Student: The target is a DUF2190 family protein from Alphaproteobacteria: MKNFVQPGDSITLPAPSAVTSGDIVTVGALVGVAATDAETGEGMALATRGVFDLPKGAEVFTVGDVVEASGGAVTALDTGTRVGIVVAAAASGETTARVMLG

The starting design is a 90-residue minibinder: SEAALRRIERIAEKMPDEVSRMHNVVADIIRAGKKISERERREKMRELRRIVEEMKGMPEDMRFAVEFFAQILEAKGLKEIAEEFRRLAQ

Backbone model:
Amino acid sequence: MKNFVQPGDSITLPAPSAVTSGDIVTVGALVGVAATDAETGEGMALATRGVFDLPKGAEVFTVGDVVEASGGAVTALDTGTRVGIVVAAAASGETTARVMLG
Amino acid sequence: SEAALRRIERIAEKMPDEVSRMHNVVADIIRAGKKISERERREKMRELRRIVEEMKGMPEDMRFAVEFFAQILEAKGLKEIAEEFRRLAQ
Repeated sequence: MKNFVQPGDSITLPAPSAVTSGDIVTVGALVGVAATDAETGEGMALATRGVFDLPKGAEVFTVGDVVEASGGAVTALDTGTRVGIVVAAAASGETTARVMLG
Repeated sequence: SEAALRRIERIAEKMPDEVSRMHNVVADIIRAGKKISERERREKMRELRRIVEEMKGMPEDMRFAVEFFAQILEAKGLKEIAEEFRRLAQ
């Protein structure tokens, strides 16, 4: 099929800001985890599927919580772009939540 | 468990669009919660049925994916929806 470009599990696009590998990156409705370091406008590889340990604050999560990104960390989904679903419990003292990207 | 996470990842490598769509429908159901309207519930179940049909070429993987996400729905207190989803895999 001539219009196929690649599977969507990792895509390359211009970085919207300076990013470091492991950062949660949002570009419009697209959300993923940067697989590379990049400066603004430089090509970055963005993982859009998979399970990742992502930064969290003091919020408690349980399996099935739906999260968005805020300040480089995951928080309960409110009005932002959905990052994914929490797949393991995370206590207030833990600094990461295990999230399946969607 | 770690083994379950690795297995769903392997399934997503084989059927990336199907698993991604299933993930997104499940996330929509969780966000709506127990107050989900009957119309929205039926719409989401129709979408899940279409996804399950697309996965029938790999029935063991399909059954695993359905159970994986059904358990997530149960963890959020959505047991009736989870059971309806499991019945699609039968």

Where do they meet?

Tutor: All structures and outcomes here are model predictions, not experimental findings. The target offers a largely nonpolar patch that includes Val63, Gly64, Val66, Ile85, Val87 and Met100, along with charged Arg49, Asp65, Arg82 and Arg98. The binder covers it with helices 1, 2 and 4. Each round makes replacements in the parent, the best design so far, and is judged against it.

Student: We begin with Glu2 to Ala and Pro16 to Lys. The binder's Glu2 forms a salt bridge with target Arg98, while Pro16 rests against target Arg49 and hydrogen-bonds to it through the backbone. What happens?

Tutor: The pair is expected to hurt badly. The binder can no longer be placed with confidence. Removing a salt bridge and bringing a positive charge near an arginine could both contribute, but this round cannot separate them.

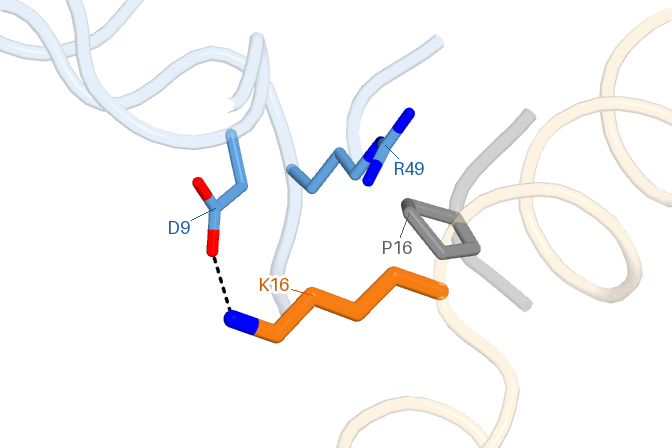
Binder Pro16 to Lys, with the old side chain gray, the new one orange, and target Asp9 and Arg49 blue. Here and below, any dashes link polar atoms that lie close in one sampled model; the text counts only contacts that most of the models share.

Student: What about Pro16 to Gln with His23 to Lys, both in helix 2? Pro16 meets target Arg49. His23 lies against target Gly84, Ile85, Met100, Leu101 and Gly102, with a hydrogen bond to the Met100 backbone.

Tutor: Together they are expected to hurt greatly, and no reliable arrangement of the complex emerges. A flexible lysine may be a poor substitute for a snugly held ring, though either replacement could be responsible.

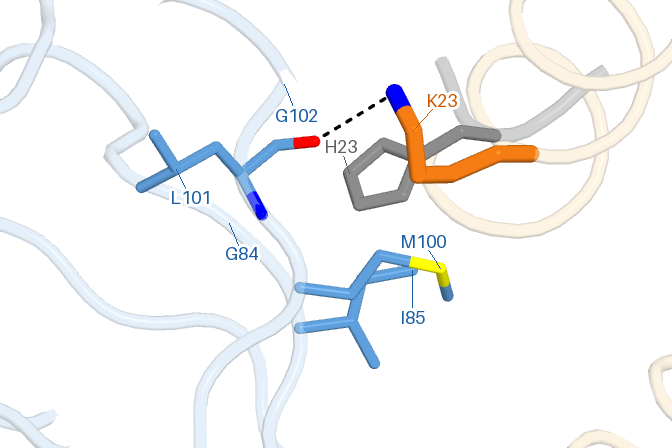
Binder His23 to Lys, with target Gly84, Ile85, Met100, Leu101 and Gly102.

Student: In helix 4, the binder's Ile72 only grazes target Val63, Gly64, Ile85 and Val87. How does Ile72 to His fare?

Tutor: It is expected to hurt severely. The binder's position becomes uncertain, so there are no new contacts to trust. Those target neighbours are nonpolar, and probably offer little to satisfy histidine's polar ring.

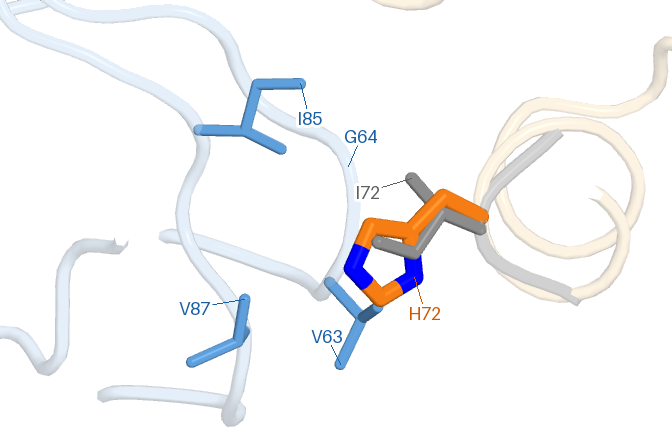
Binder Ile72 to His, laid onto the parent's pose, with target Val63, Gly64, Ile85 and Val87.

Student: And Arg31 to Glu, in helix 2? The arginine touches target Leu77 and hydrogen-bonds to the backbone of target Asp78.

Tutor: This is expected to help, and Glu31 enters the parent. It keeps the Leu77 contact and trades the hydrogen bond for a salt bridge with target Arg82. The likely benefit is a negative charge where two positive ones were close. Elsewhere, binder His23 gains hydrogen bonds to the backbone of target Leu101 and Gly102, while binder Pro16 draws away from target Arg49.

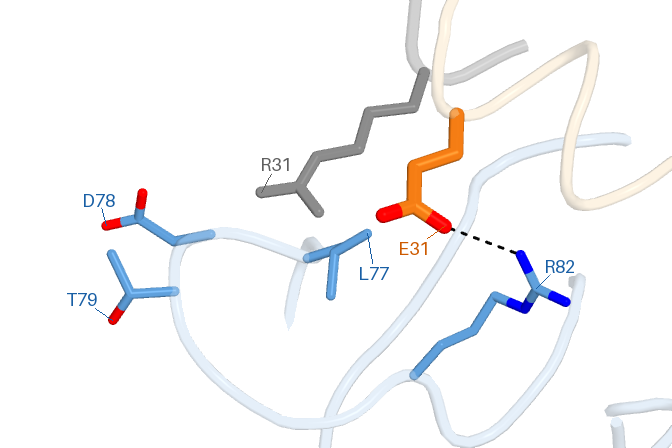
Binder Arg31 to Glu, with target Leu77, Asp78, Thr79 and Arg82.

Student: Next come Pro16 to Ile and Glu31 to Gln. The proline now just brushes target Arg49, and the glutamate meets target Leu77 and Arg82.

Tutor: That combination is expected to hurt a great deal, leaving no dependable placement. Neutral glutamine cannot keep the salt bridge, and isoleucine lacks proline's backbone constraint. Either loss might matter.

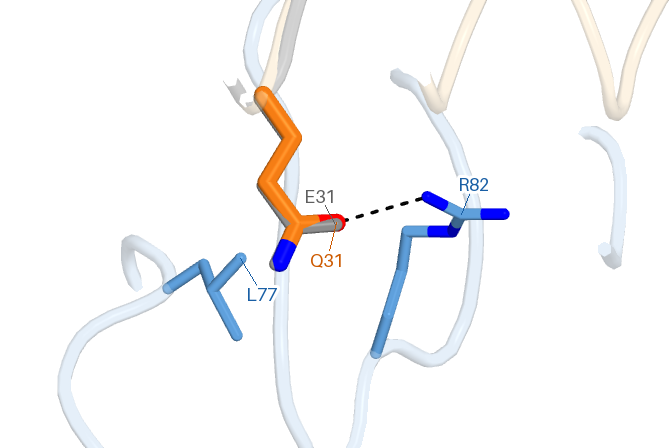
Binder Glu31 to Gln, with target Leu77 and Arg82.

Student: What if Glu31 to Met comes alone, starting from the same Leu77 contact and Arg82 salt bridge on the target?

Tutor: It is expected to hurt substantially. Methionine lies against target Val66 and Leu77, but the salt bridge disappears, and binder Ile72 loses touch with target Ile85. Nonpolar contact here apparently cannot make up for the charge pairing.

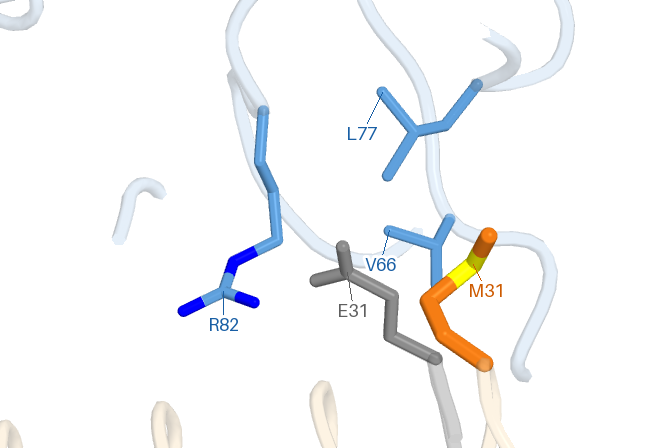
Binder Glu31 to Met, with target Val66, Leu77 and Arg82.

Student: How about Ala4 to Glu with Lys76 to Gln? Ala4, in helix 1, has no consistent target partner. Lys76, in helix 4, touches target Gly64 and forms a salt bridge with target Asp65.

Tutor: These are expected to help, and both are carried forward. Gln76 stays against Gly64 and hydrogen-bonds to the target's Asp65 and Val63 backbone, while Glu4 finds no steady partner. Binder Ser20 also gains a hydrogen bond to target Arg49. Glutamine's amide, which can both donate and accept hydrogen bonds, may suit this spot, but neither replacement is tested alone.

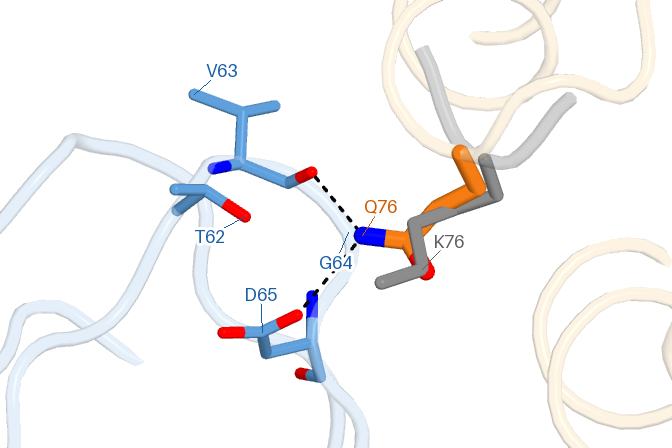
Binder Lys76 to Gln, with target Thr62, Val63, Gly64 and Asp65.

Student: Now take Asp17 to Glu and Phe69 to Gln. Asp17, in helix 2, has a salt bridge with target Arg49, and Phe69, in helix 4, leans on target Met100.

Tutor: This round is expected to hurt badly. Both new side chains make only faint contact with those partners, and binder His23 loses some of its hold on the end of the target chain. Glutamate's extra length may spoil the salt bridge, and glutamine probably covers methionine less well than an aromatic ring does. Their separate costs are unknown.

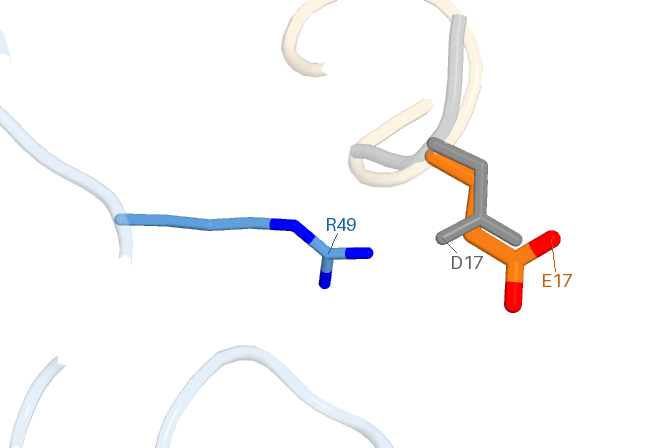
Binder Asp17 to Glu, with target Arg49.

Student: What does His23 to Phe do? The histidine now touches target Ile85, Met100, Leu101 and Gly102, and hydrogen-bonds to the backbone from Met100 through Gly102.

Tutor: The swap is expected to hurt greatly. Phenylalanine reaches the same residues, plus target Gly84, but makes none of those hydrogen bonds. That suggests filling the space is insufficient, and that histidine's ring nitrogens matter.

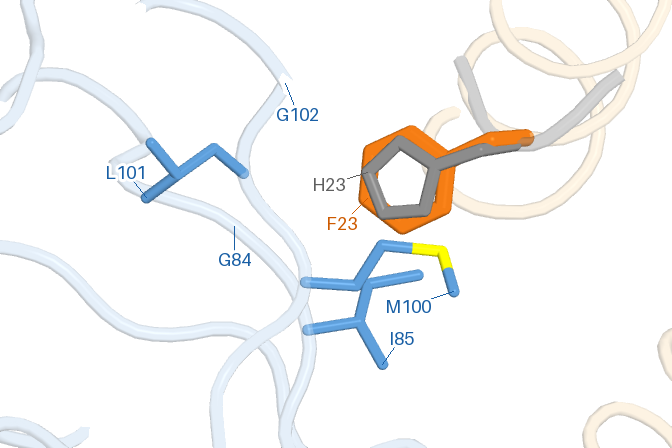
Binder His23 to Phe, with target Gly84, Ile85, Met100, Leu101 and Gly102.

Student: And Glu31 to Pro, where the parent contacts target Leu77 and Arg82?

Tutor: Proline there is expected to hurt severely. It touches only target Val66, the binder shifts, and binder His23 loses contact with target Leu101. Besides removing the salt bridge, proline may distort helix 2, since it lacks the backbone hydrogen that helical bonding uses.

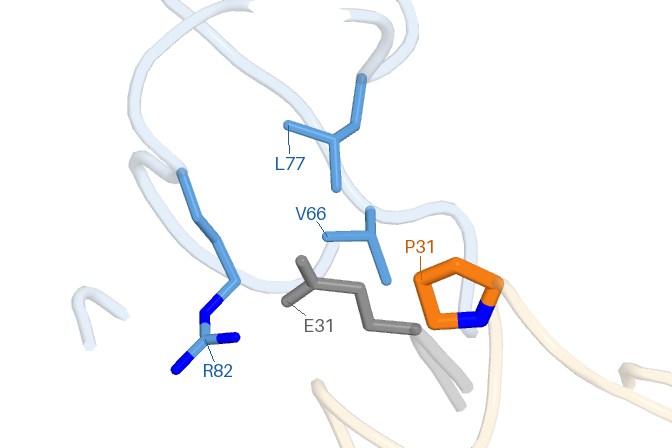
Binder Glu31 to Pro, with target Val66, Leu77 and Arg82.

Student: Suppose the only replacement is Pro16 to Leu. That proline still makes just glancing contact with target Arg49.

Tutor: On its own, it is expected to hurt a great deal, with no trustworthy placement of the binder. So light a contact does not explain that. Proline may instead shape the start of helix 2, which would fit the earlier rounds that removed it.

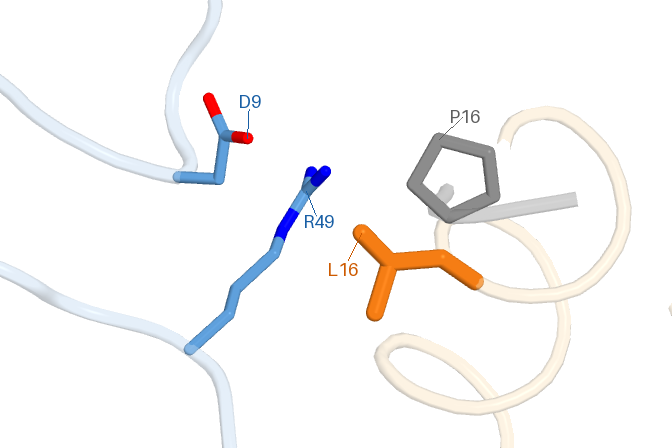
Binder Pro16 to Leu, laid onto the parent's pose, with target Asp9 and Arg49.

Student: In helix 1, Leu5 sits against target Val87 and Arg98. What comes of Leu5 to Trp?

Tutor: It is expected to hurt badly. Tryptophan keeps both partners and adds target Val51, so the contacts give no clear reason. Perhaps the large ring fits awkwardly in a space suited to leucine.

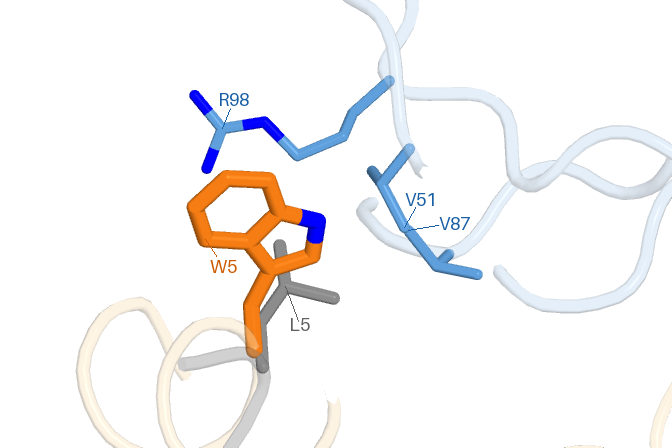
Binder Leu5 to Trp, with target Val51, Val87 and Arg98.

Student: What about Ile72 to Gln? In this parent, the isoleucine nestles against target Val63 and Ile85.

Tutor: Glutamine is expected to hurt greatly, and the complex has no confidently predicted arrangement. As with histidine here, the likely trouble is a polar group facing a nonpolar surface.

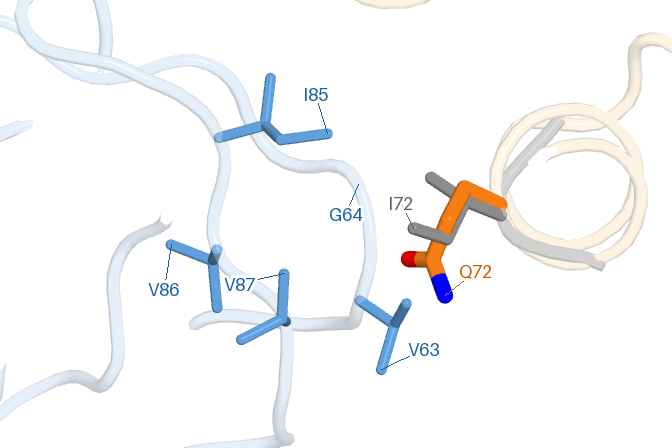
Binder Ile72 to Gln, laid onto the parent's pose, with target Val63, Gly64, Ile85, Val86 and Val87.

Student: Glu9, in helix 1, touches target Val51. How does Glu9 to Asn compare?

Tutor: That is expected to hurt, though less drastically. Asparagine hardly reaches the valine, possibly because its side chain is shorter.

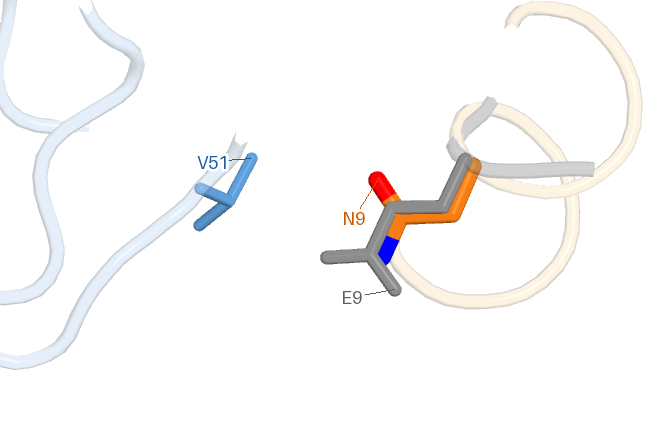
Binder Glu9 to Asn, with target Val51.

Student: And Glu2 to Ser, at the helix 1 salt bridge with target Arg98?

Tutor: This replacement is expected to hurt. Serine makes no lasting target contact, probably because it is too short and has no charge to attract the arginine.

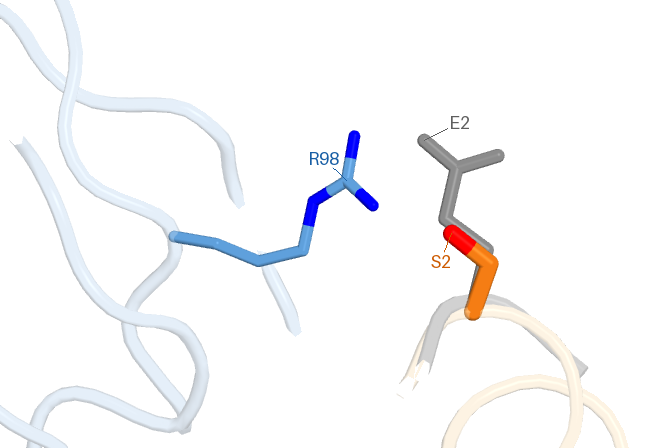
Binder Glu2 to Ser, with target Arg98.

Student: Ala12, also in helix 1, has no regular contact with the target. What happens with Ala12 to Met?

Tutor: It is expected to help, so Met12 joins the parent. It reaches target Gly50 and Met100. Binder Ile8 also meets Met100, and binder Pro16 regains its contact and backbone hydrogen bond with target Arg49, although binder Ser20 loses its hydrogen bond there. The flexible, nonpolar side chain plausibly fills space that alanine leaves empty.

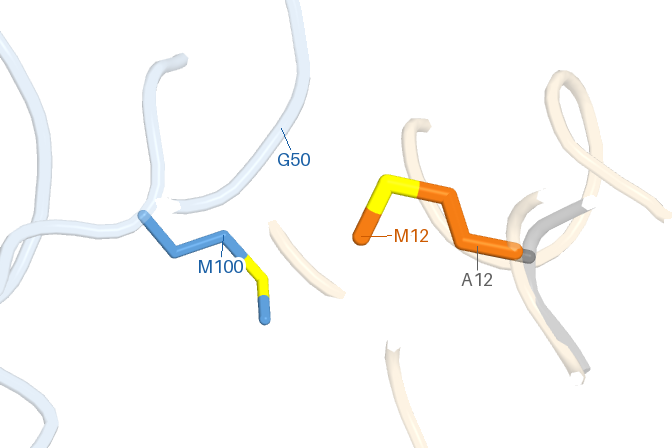
Binder Ala12 to Met, with target Gly50 and Met100.

Student: Which design comes out best overall?

Tutor: The one carrying Ala4 to Glu, Ala12 to Met, Arg31 to Glu and Lys76 to Gln. Together these are expected to help greatly relative to the start, and the interface is predicted with confidence.

Its sequence is: SEAELRRIERIMEKMPDEVSRMHNVVADIIEAGKKISERERREKMRELRRIVEEMKGMPEDMRFAVEFFAQILEAQGLKEIAEEFRRLAQ

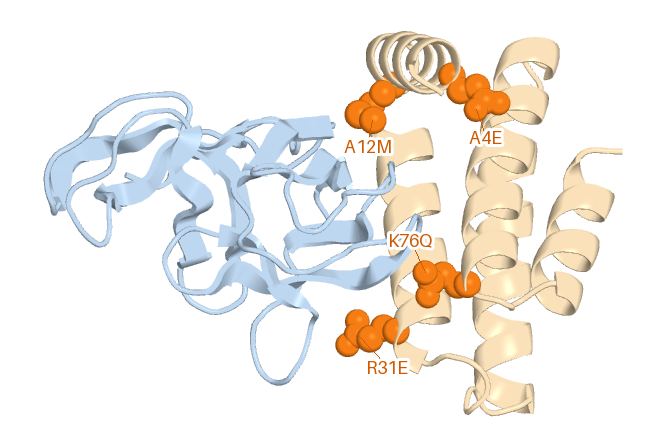
The whole final complex, with the target pale blue, the binder pale orange, and side chains that differ from the start as orange spheres.

Student: So what does this target want from a binder?

Tutor: The predictions favor nonpolar side chains over its nonpolar patch: binder Ile72 against target Val63 and Ile85, binder Leu5 against target Val87, and binder Met12 against target Met100. The binder's Phe68 and Phe69 cover that methionine too, though neither is tested alone.

They also favor acidic residues facing the target's arginines: binder Glu31 at Arg82, Glu2 at Arg98 and, less certainly, Asp17 at Arg49. The target's backbone appears to want hydrogen-bonding partners, especially binder His23 at the chain's end, and perhaps Gln76 at target Val63. Binder Pro16 is worth keeping even where its contact looks slight.

On the binder, the predictions argue against polar residues at position 72, tryptophan at 5, shorter neutral side chains at 2 and 9, and giving up the hydrogen bonds at 23 or the salt bridge at 31 for nonpolar contact.